# Nanobody recognition of a helical face on a DUF1444 protein

A proline, with its rigid ring, lies in a helical patch of small and nonpolar residues on the DUF1444 family protein from the Terrabacteria group. That patch, flanked by acidic residues, was the site for a designed nanobody. All structures and binding effects here were computed, not measured, and may be mistaken.

Target sequence (possibly a single domain): MAETERDDFDGTIVEFWREDEFIGMVFWDGEVPVLQIYPDGDGDVQDLDVRELQRLLDTAVQIIDPHAFDEDMNELREAVAAAADEPDDLHPATAILLAEFDEKAAYRTDDGEGFFRRGDAEAFIEKCEELDLGVVEMEGFDLEGVNLIPRPTLNLVVTPQKMMSWSEFRTYANATAADTLRFWPSRSSLVIAFVIQQPDTETIVA

Starting nanobody: QVQLQESGGGLVQAGGSLRLSCAASGSRSSHNISGWYRQAPGKQREFVAISAGDKIMYAGSVKGRFTISRDNAKNTVYLQMNSLEPEDTAVYYCNVLESNRFYWGQGTQVTVSA

Backbone model:
């Protein structure tokens, strides 16, 4: 069984062929990826190798929707895009943090968001405490080449509490992030993205 | 796109002064966020001074001795370093933030002899 790739009028369609016989196709119907399997030339049921079909489907979905397994990443991209016009007048502490870690990101998006390996991520959290900044979100990804693979169970959100002073919340958030990161997997592909909070303004995607 | 050129480094005796300059070119506008960082041998790059809008901040070890300033007409950031100490010996780097990216100079060596 062979795969064929082509574009169509309104989107990419992936066709499956066995030599000269059309087997089926995968396409985006506007809401979900759809597989259609067709009878053979005689109208009979086609038998497919399950392992080959799995491989072909994974490839096909990646072609028609390269982010189909990355819904959390799509949300992150939209949040980063909304924050991509960072003002030139960032809080000085935030500017210091981002500058000191500018070259330490293992991966950085075109919009400037950094992704840090564990050692640099640990140092990032420690520096936040030193600079009076709080880590309020932390997300884990696997970096494989240039591909960021989200790991939805590797996620932390720390909510500001009305009864805490800023200093109490900051220290609580940073300690929680550091403790949480200790229990995350130690594999070399793990990279971490952060959202930080300044004492008197909105959150910043690091 | 943005290119930064530091100058003004050199050798100076303890107690002396130096003025570092960082000229930016290739920028579409003056920068509201610019700073000075330094790296001593065997250490990580560390914060020295920053100008962020109308706010200025210094590392504790240089406060009262160093002054950051800007000349927006020349698109240049300065670091006046007074009362220099041997512990100030490092390569000094300037940076600016533009379009959510930091741009760094190549660095200038400052050496303070006892």

Nanobody numbering is sequential along the chain. In the starting model, its CDR2 covered the target's Pro92, CDR1 lay against Asp88 to Leu90, and CDR3 and the framework met the helix bearing Ala99. Each trial placed two mutations in the nanobody and was compared with the baseline, the best design up to that point.

## The binding loops at the edge of the helix

Trial 1 made Arg101Gln and Phe102Lys in CDR3. Arg101 had rested against the target's Arg108, and Phe102 against its Leu98, Ala99 and Asp102. The predicted verdict was strongly detrimental. No reliable complex emerged, plausibly because a charged lysine was a poor substitute for an aromatic ring on a largely nonpolar patch.

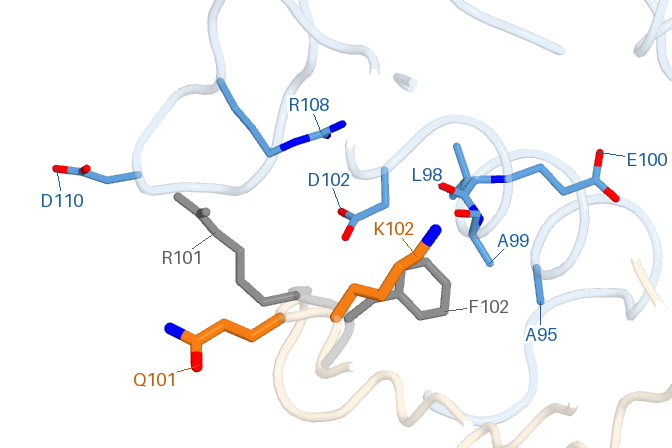
Phe102Lys and Arg101Gln overlaid on the baseline pose near Leu98, Ala99, Asp102 and Arg108, with old side chains gray, new ones orange and target residues blue. Only one of the repeated predictions is pictured each time, with dashes for its possible hydrogen bonds; the discussion ignores those that don't recur across predictions.

Trial 2 combined Ile33Val in CDR1, where isoleucine met the target's Asp88, Asp89 and Leu90, with Asn100Gly in CDR3, where asparagine met its Ala84. Predicted binding deteriorated sharply. The variant could not be placed with confidence; glycine may have made CDR3 too flexible.

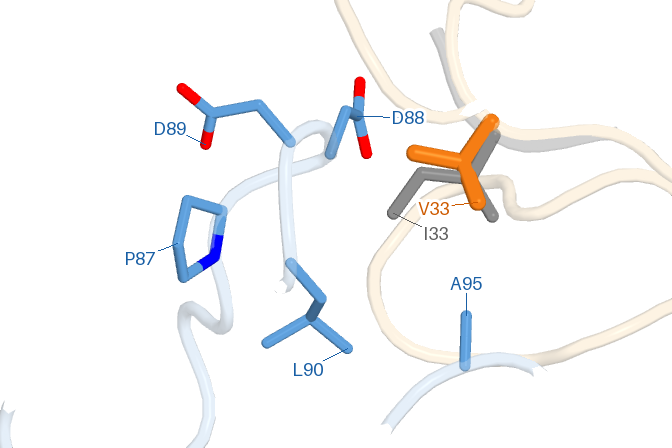
Ile33Val overlaid on the baseline pose beside Asp88, Asp89 and Leu90.

Trial 3 introduced Ala52Pro in CDR2 and Arg101Asp, at positions touching the target's Pro92 and Arg108, respectively. With these mutations, the nanobody was expected to bind far more loosely. Its placement was uncertain. Proline may have strained CDR2, or aspartate may have been repelled by the acidic surroundings.

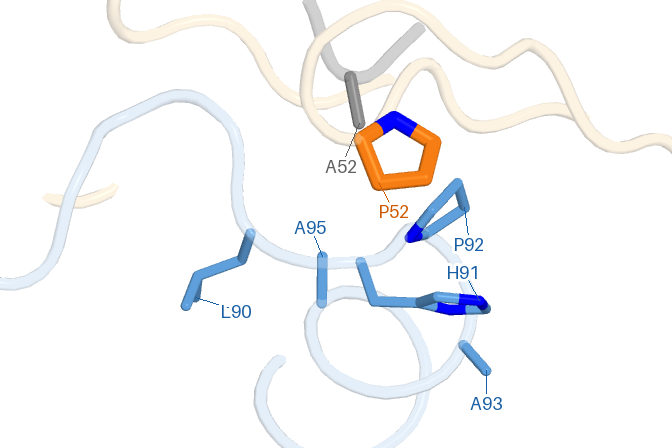
Ala52Pro overlaid on the baseline pose near Leu90, Pro92 and Ala95.

Trial 4 paired Gly53Leu in CDR2 with Asn100Leu. The glycine had grazed the target's Asp89, and the asparagine had contacted its Ala84. The computed consequence was greatly weakened binding. No dependable pose was found, perhaps because both leucines brought nonpolar bulk toward an acidic stretch.

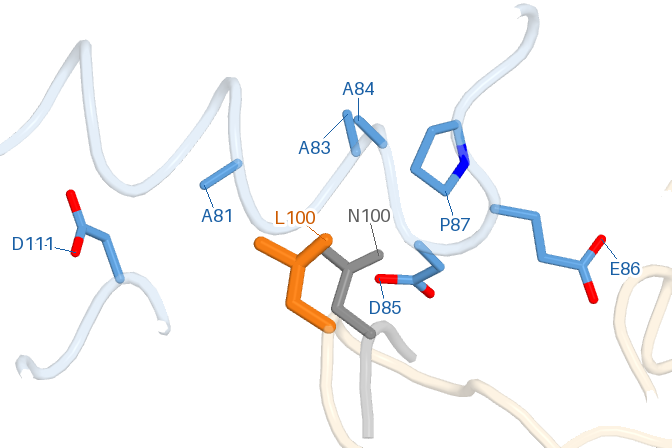
Asn100Leu near Ala84, Asp85, Glu86 and Asp111.

Trial 5 made Ala52Val and Asn100Arg, replacing residues that lay against the target's Pro92 and Ala84. The pair was predicted to help binding and entered the baseline. Val52 reached Leu90 as well as Pro92, while Arg100 hydrogen-bonded to the backbone of the target's Asp111. Fuller nonpolar packing, the new polar contact or both could have accounted for the gain.

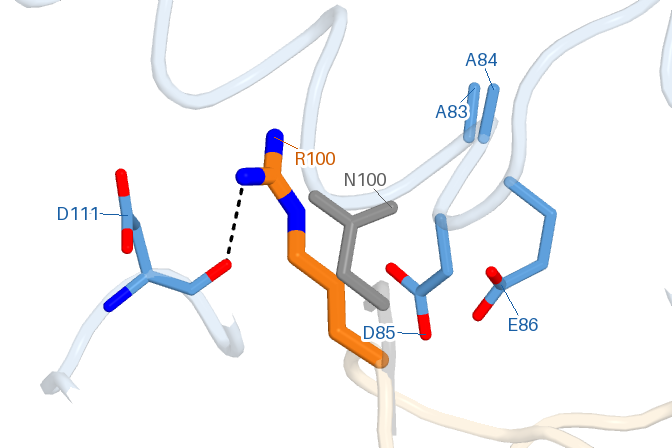
Asn100Arg near Ala84, Glu86 and Asp111.

Trial 6 combined the reversion Val52Ala with Arg101Tyr. Val52 had covered the target's Leu90 and Pro92, whereas Arg101 no longer had a consistent partner. The modelled verdict was severely detrimental, and no credible pose remained. Lost packing probably mattered, but alanine had served in the starting design, so the tyrosine may have shared the blame.

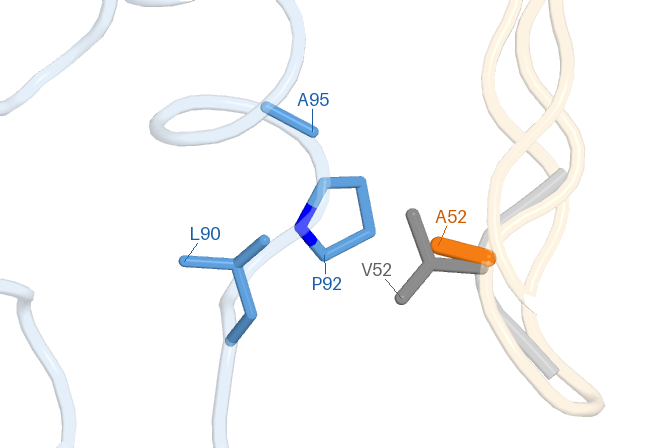
Val52Ala overlaid on the baseline pose beside Leu90, Pro92 and Ala95.

## CDR3 and the acidic rim

Trial 7 made Asn95Asp and Leu97Ile in CDR3. Asn95 had lightly touched the target's Ala99, and Leu97 its Glu86 and Leu90. Predicted binding fell steeply, with no trustworthy complex. Such faint contacts did not explain the loss, although a new negative charge might have suited this acidic target poorly.

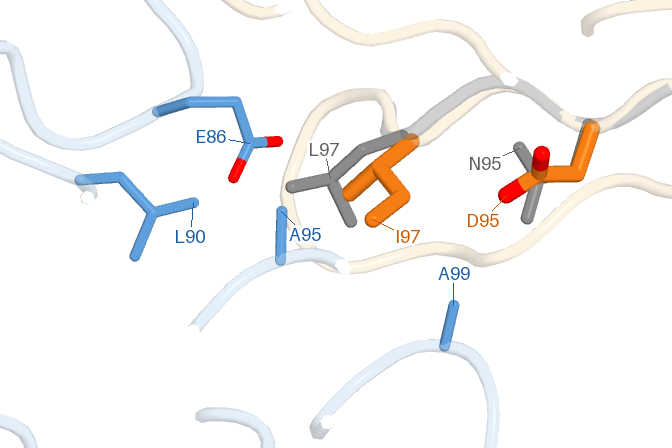
Leu97Ile and Asn95Asp overlaid on the baseline pose near Glu86, Leu90, Ala95 and Ala99.

Trial 8 introduced Ser99Arg and Arg101Leu. The backbone of Ser99 had hydrogen-bonded to the target's Glu86, while Arg101 had no lasting contact. The resulting nanobody was expected to bind more tightly and became the baseline. Arg99 brushed the target's Asp85, Glu86 and Asp111, and Leu101 settled against its Gly112. The exchange probably put positive charge among carboxylates and a nonpolar side chain over the backbone that glycine leaves accessible.

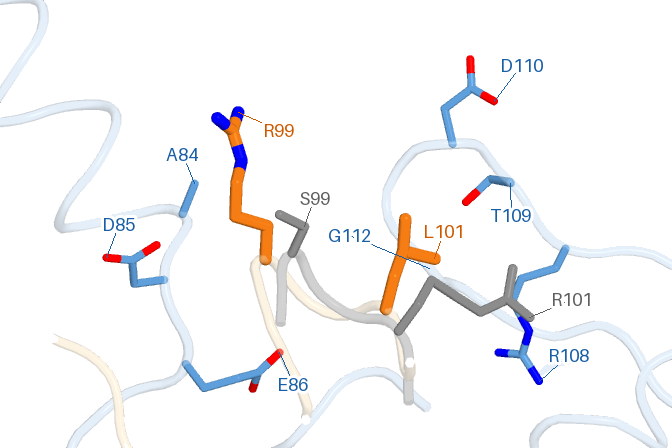
Arg101Leu and Ser99Arg near Asp85, Glu86, Arg108 and Gly112.

Trial 9 made Asn95Lys, at the light contact with the target's Ala99, and Arg100Lys, where the nanobody's backbone now hydrogen-bonded to Glu86. The predicted consequence was much weaker binding. The model offered no secure pose. Both charges had now fared badly at position 95, hinting that it preferred a neutral residue, though neither was tested alone.

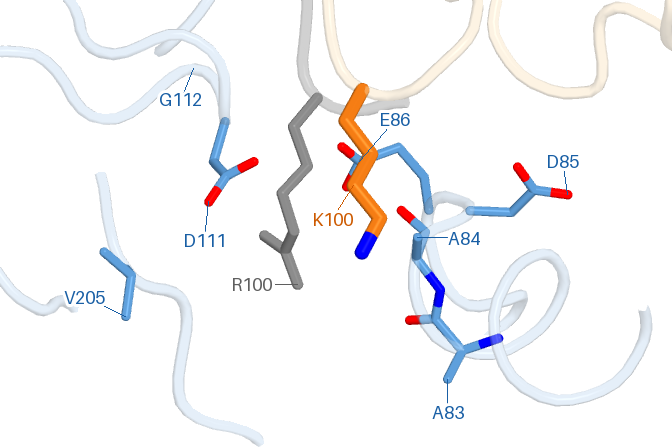
Arg100Lys overlaid on the baseline pose near Glu86, Asp111 and Val205.

## The surface around Leu90 and Pro92

Trial 10 combined Val52Ser, at the contact with the target's Leu90 and Pro92, with Arg100Lys, at the backbone bond to its Glu86. In the calculations, the pair hurt binding badly and left the complex ill defined. A small polar serine was probably poor cover for two nonpolar residues, but the lysine, shared with trial 9, could not be cleared.

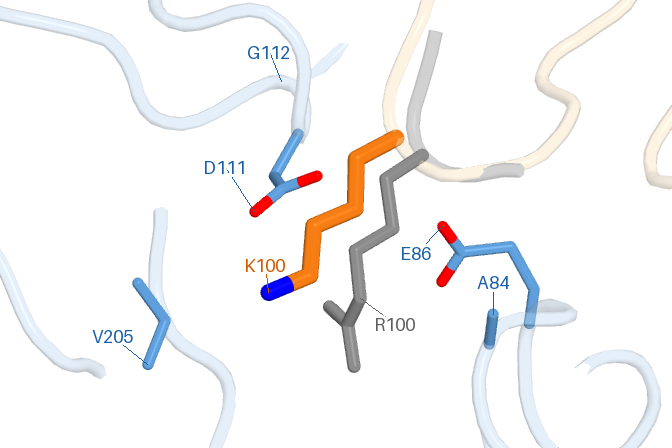
Arg100Lys overlaid on the baseline pose near Glu86, Asp111 and Gly112.

Trial 11 made Ile33Val and, in CDR2, Lys55Glu. The old residues had leaned on the target's Leu90 and Pro92, respectively. The predicted verdict was beneficial, and both mutations were carried forward. Val33 only skimmed Leu90 and Ala95, while Glu55 kept the Pro92 contact, so the contacts did not explain the gain. Valine's presence here suggested that the loss in trial 2 owed more to Asn100Gly or to the earlier background.

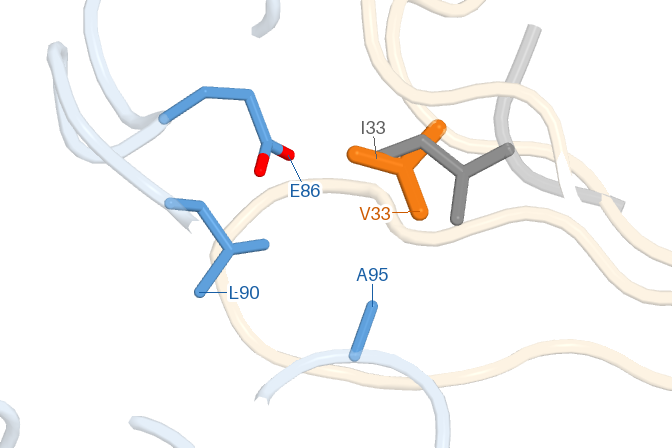
Ile33Val beside Glu86, Leu90 and Ala95.

Trial 12 paired Gly26His, at a CDR1 position with no regular target contact, with Ile50Phe in CDR2, where isoleucine fitted against the target's Ala95 and Ile96. Modelled binding deteriorated greatly. No convincing pose survived, possibly because the ring was too large for that space against the helix.

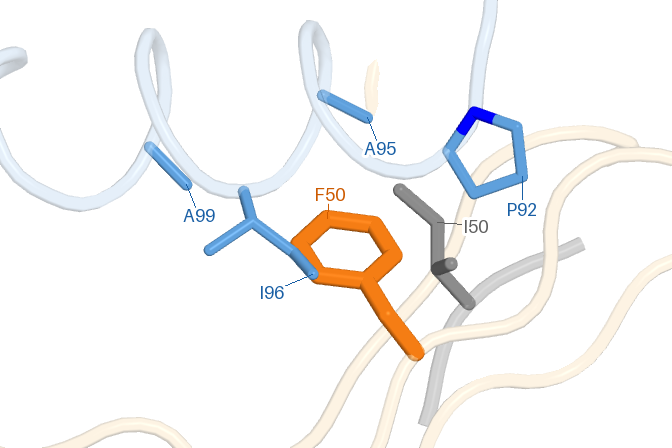
Ile50Phe near Pro92, Ala95, Ile96 and Ala99.

## The periphery and the tip of CDR3

Trial 13 made Arg28Ile in CDR1 and Asp54Gly in CDR2, where neither old residue consistently touched the target. The variant was expected to bind about as before, and the baseline was retained. The new residues also stayed clear, which probably explained the tolerance, although Arg99 lost its packing against the target's Asp85.

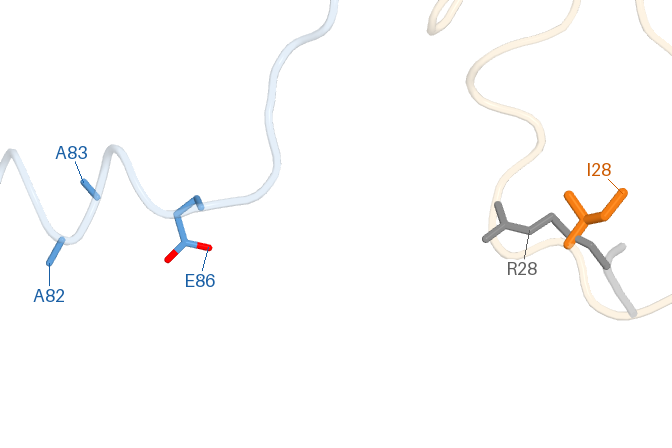
Arg28Ile with Ala82, Ala83 and Glu86.

Trial 14 introduced Leu97Ala and Arg99Thr. Leu97 had grazed the target's Glu86 and Leu90, and Arg99 by now lay against Asp85 in a salt bridge. The computed consequence was weakened binding. Ala97 lost touch with the target, and Thr99 merely brushed Leu90. Arg100 gained contacts with the target's Gly112, Val205 and Ala206, apparently too little to offset the lost salt bridge and leucine.

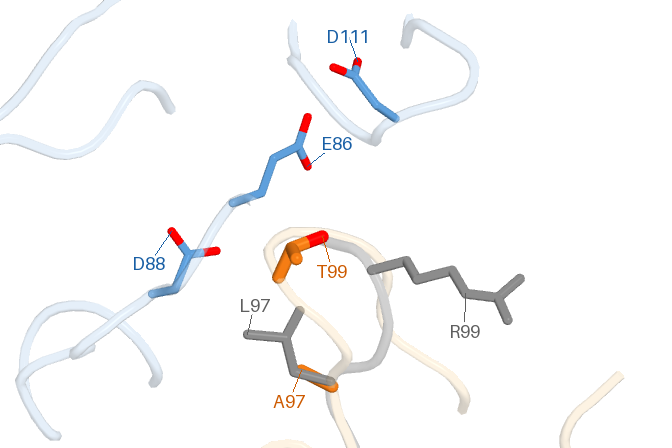
Arg99Thr and Leu97Ala near Glu86, Asp88 and Asp111, with the baseline nanobody overlaid on the new pose.

Trial 15 combined Gly26Leu, away from the interface, with Leu101Lys, at the contact with the target's Gly112. These mutations were predicted to hurt binding. Leu26 found no partner, and Lys101 made only glancing contact with Asp110. Nonpolar packing at position 101 seemed to be worth more than a loosely placed positive charge.

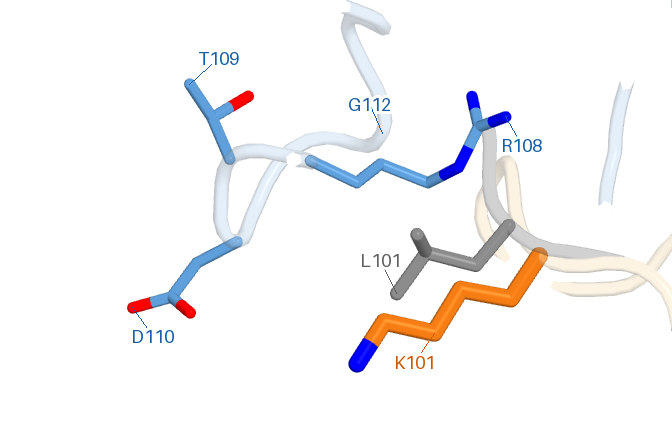
Leu101Lys near Arg108, Asp110 and Gly112.

Trial 16 made Arg28Tyr, at a position without steady contact, and Val33Trp, where valine skimmed the target's Leu90 and Ala95. The predicted verdict was heavily detrimental. Tyr28 remained unengaged, Trp33 pressed on Ala95, and Arg99 lost its packing on Asp85. That same loss had been tolerated in trial 13, so crowding by the indole was the likelier cause.

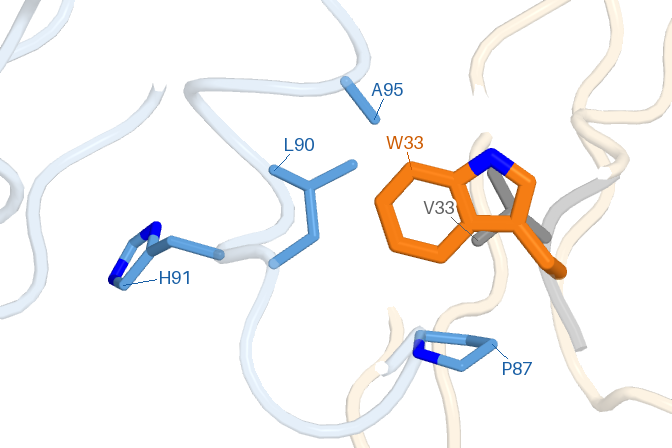
Val33Trp near Pro87, Leu90, His91 and Ala95.

Trial 17 paired Ser27Asp, at a CDR1 position clear of the target, with Arg100Ser, where arginine hydrogen-bonded to the backbone of the target's Asp111 and Val205. Predicted binding remained comparable, and the baseline stood. Asp27 made no stable contact, and Ser100 lightly touched Asp111 and Gly112. Val33 gained packing on Leu90 as Arg99 lost it on Asp85. The hydrogen bonds of Arg100 thus appeared dispensable in this background.

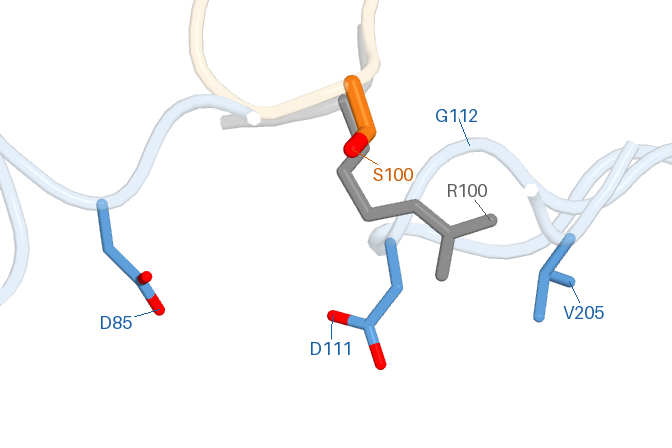
Arg100Ser near Asp111, Gly112 and Val205.

Trial 18 made Arg99Ser and Leu101Ala, replacing the residues that formed the salt bridge to the target's Asp85 and covered its Gly112. The nanobody was then expected to bind more loosely. Ser99 hydrogen-bonded to Asp85 through backbone and side chain, while Ala101 made no lasting contact. Those bonds apparently could not replace the ion pair and the leucine together.

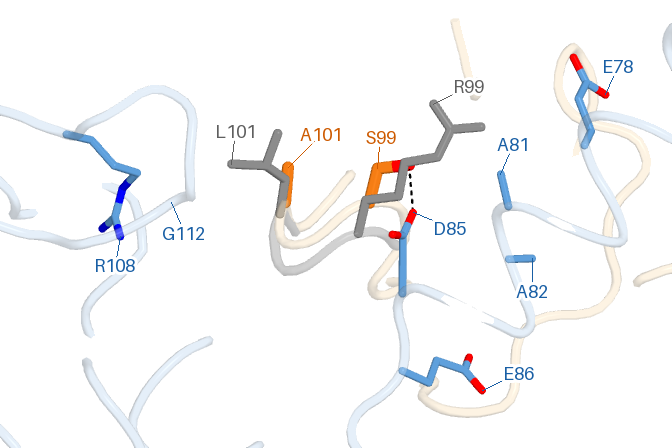
Arg99Ser and Leu101Ala near Asp85, Glu86, Arg108 and Gly112.

## What the target asked of a binder

The best design was that of trial 11, carrying Ile33Val, Ala52Val, Lys55Glu, Ser99Arg, Asn100Arg and Arg101Leu. It was predicted to bind far better than the starting nanobody, with moderate confidence in the modelled interface.

Final nanobody: QVQLQESGGGLVQAGGSLRLSCAASGSRSSHNVSGWYRQAPGKQREFVAISVGDEIMYAGSVKGRFTISRDNAKNTVYLQMNSLEPEDTAVYYCNVLERRLFYWGQGTQVTVSA

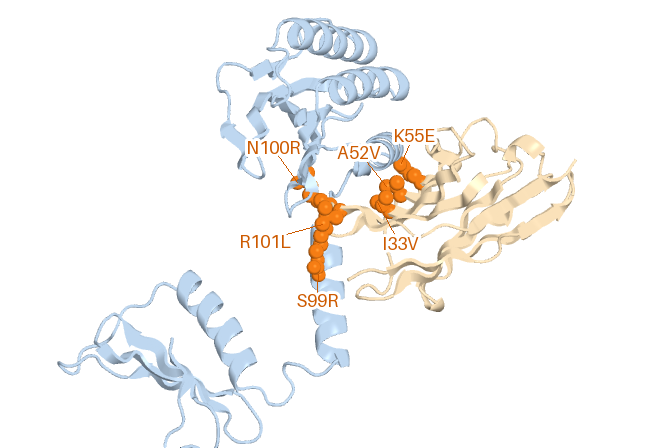
The final complex, with the target pale blue, the nanobody pale orange and side chains that differ from the start as orange spheres.

The predictions favored a closely fitted nonpolar core. The nanobody's Val52 covered the target's Leu90 and Pro92, with Glu55 and Met57 also on the proline. Its Ile50 and Phe47 met Ile96, and its Tyr37, Phe102 and Trp104 gathered around Ala99. Framework residues, never varied, added polar links from Gln44, Arg45 and Trp104 to the target's Lys104, Glu103 and Asp102, respectively.

At the rim, the predictions favored arginine at nanobody position 99, facing Asp85, and leucine at 101, over Gly112. Position 100 accepted arginine or serine, and positions 27, 28 and 54 showed some latitude.

Because mutations came in pairs, individual blame remained an inference. With that limit, the predictions argued against large aromatics at nanobody positions 33 and 50, proline or residues smaller than valine at 52, charge at 95, lysine at 100 to 102, and shortening the side chains at 97, 99 and 101.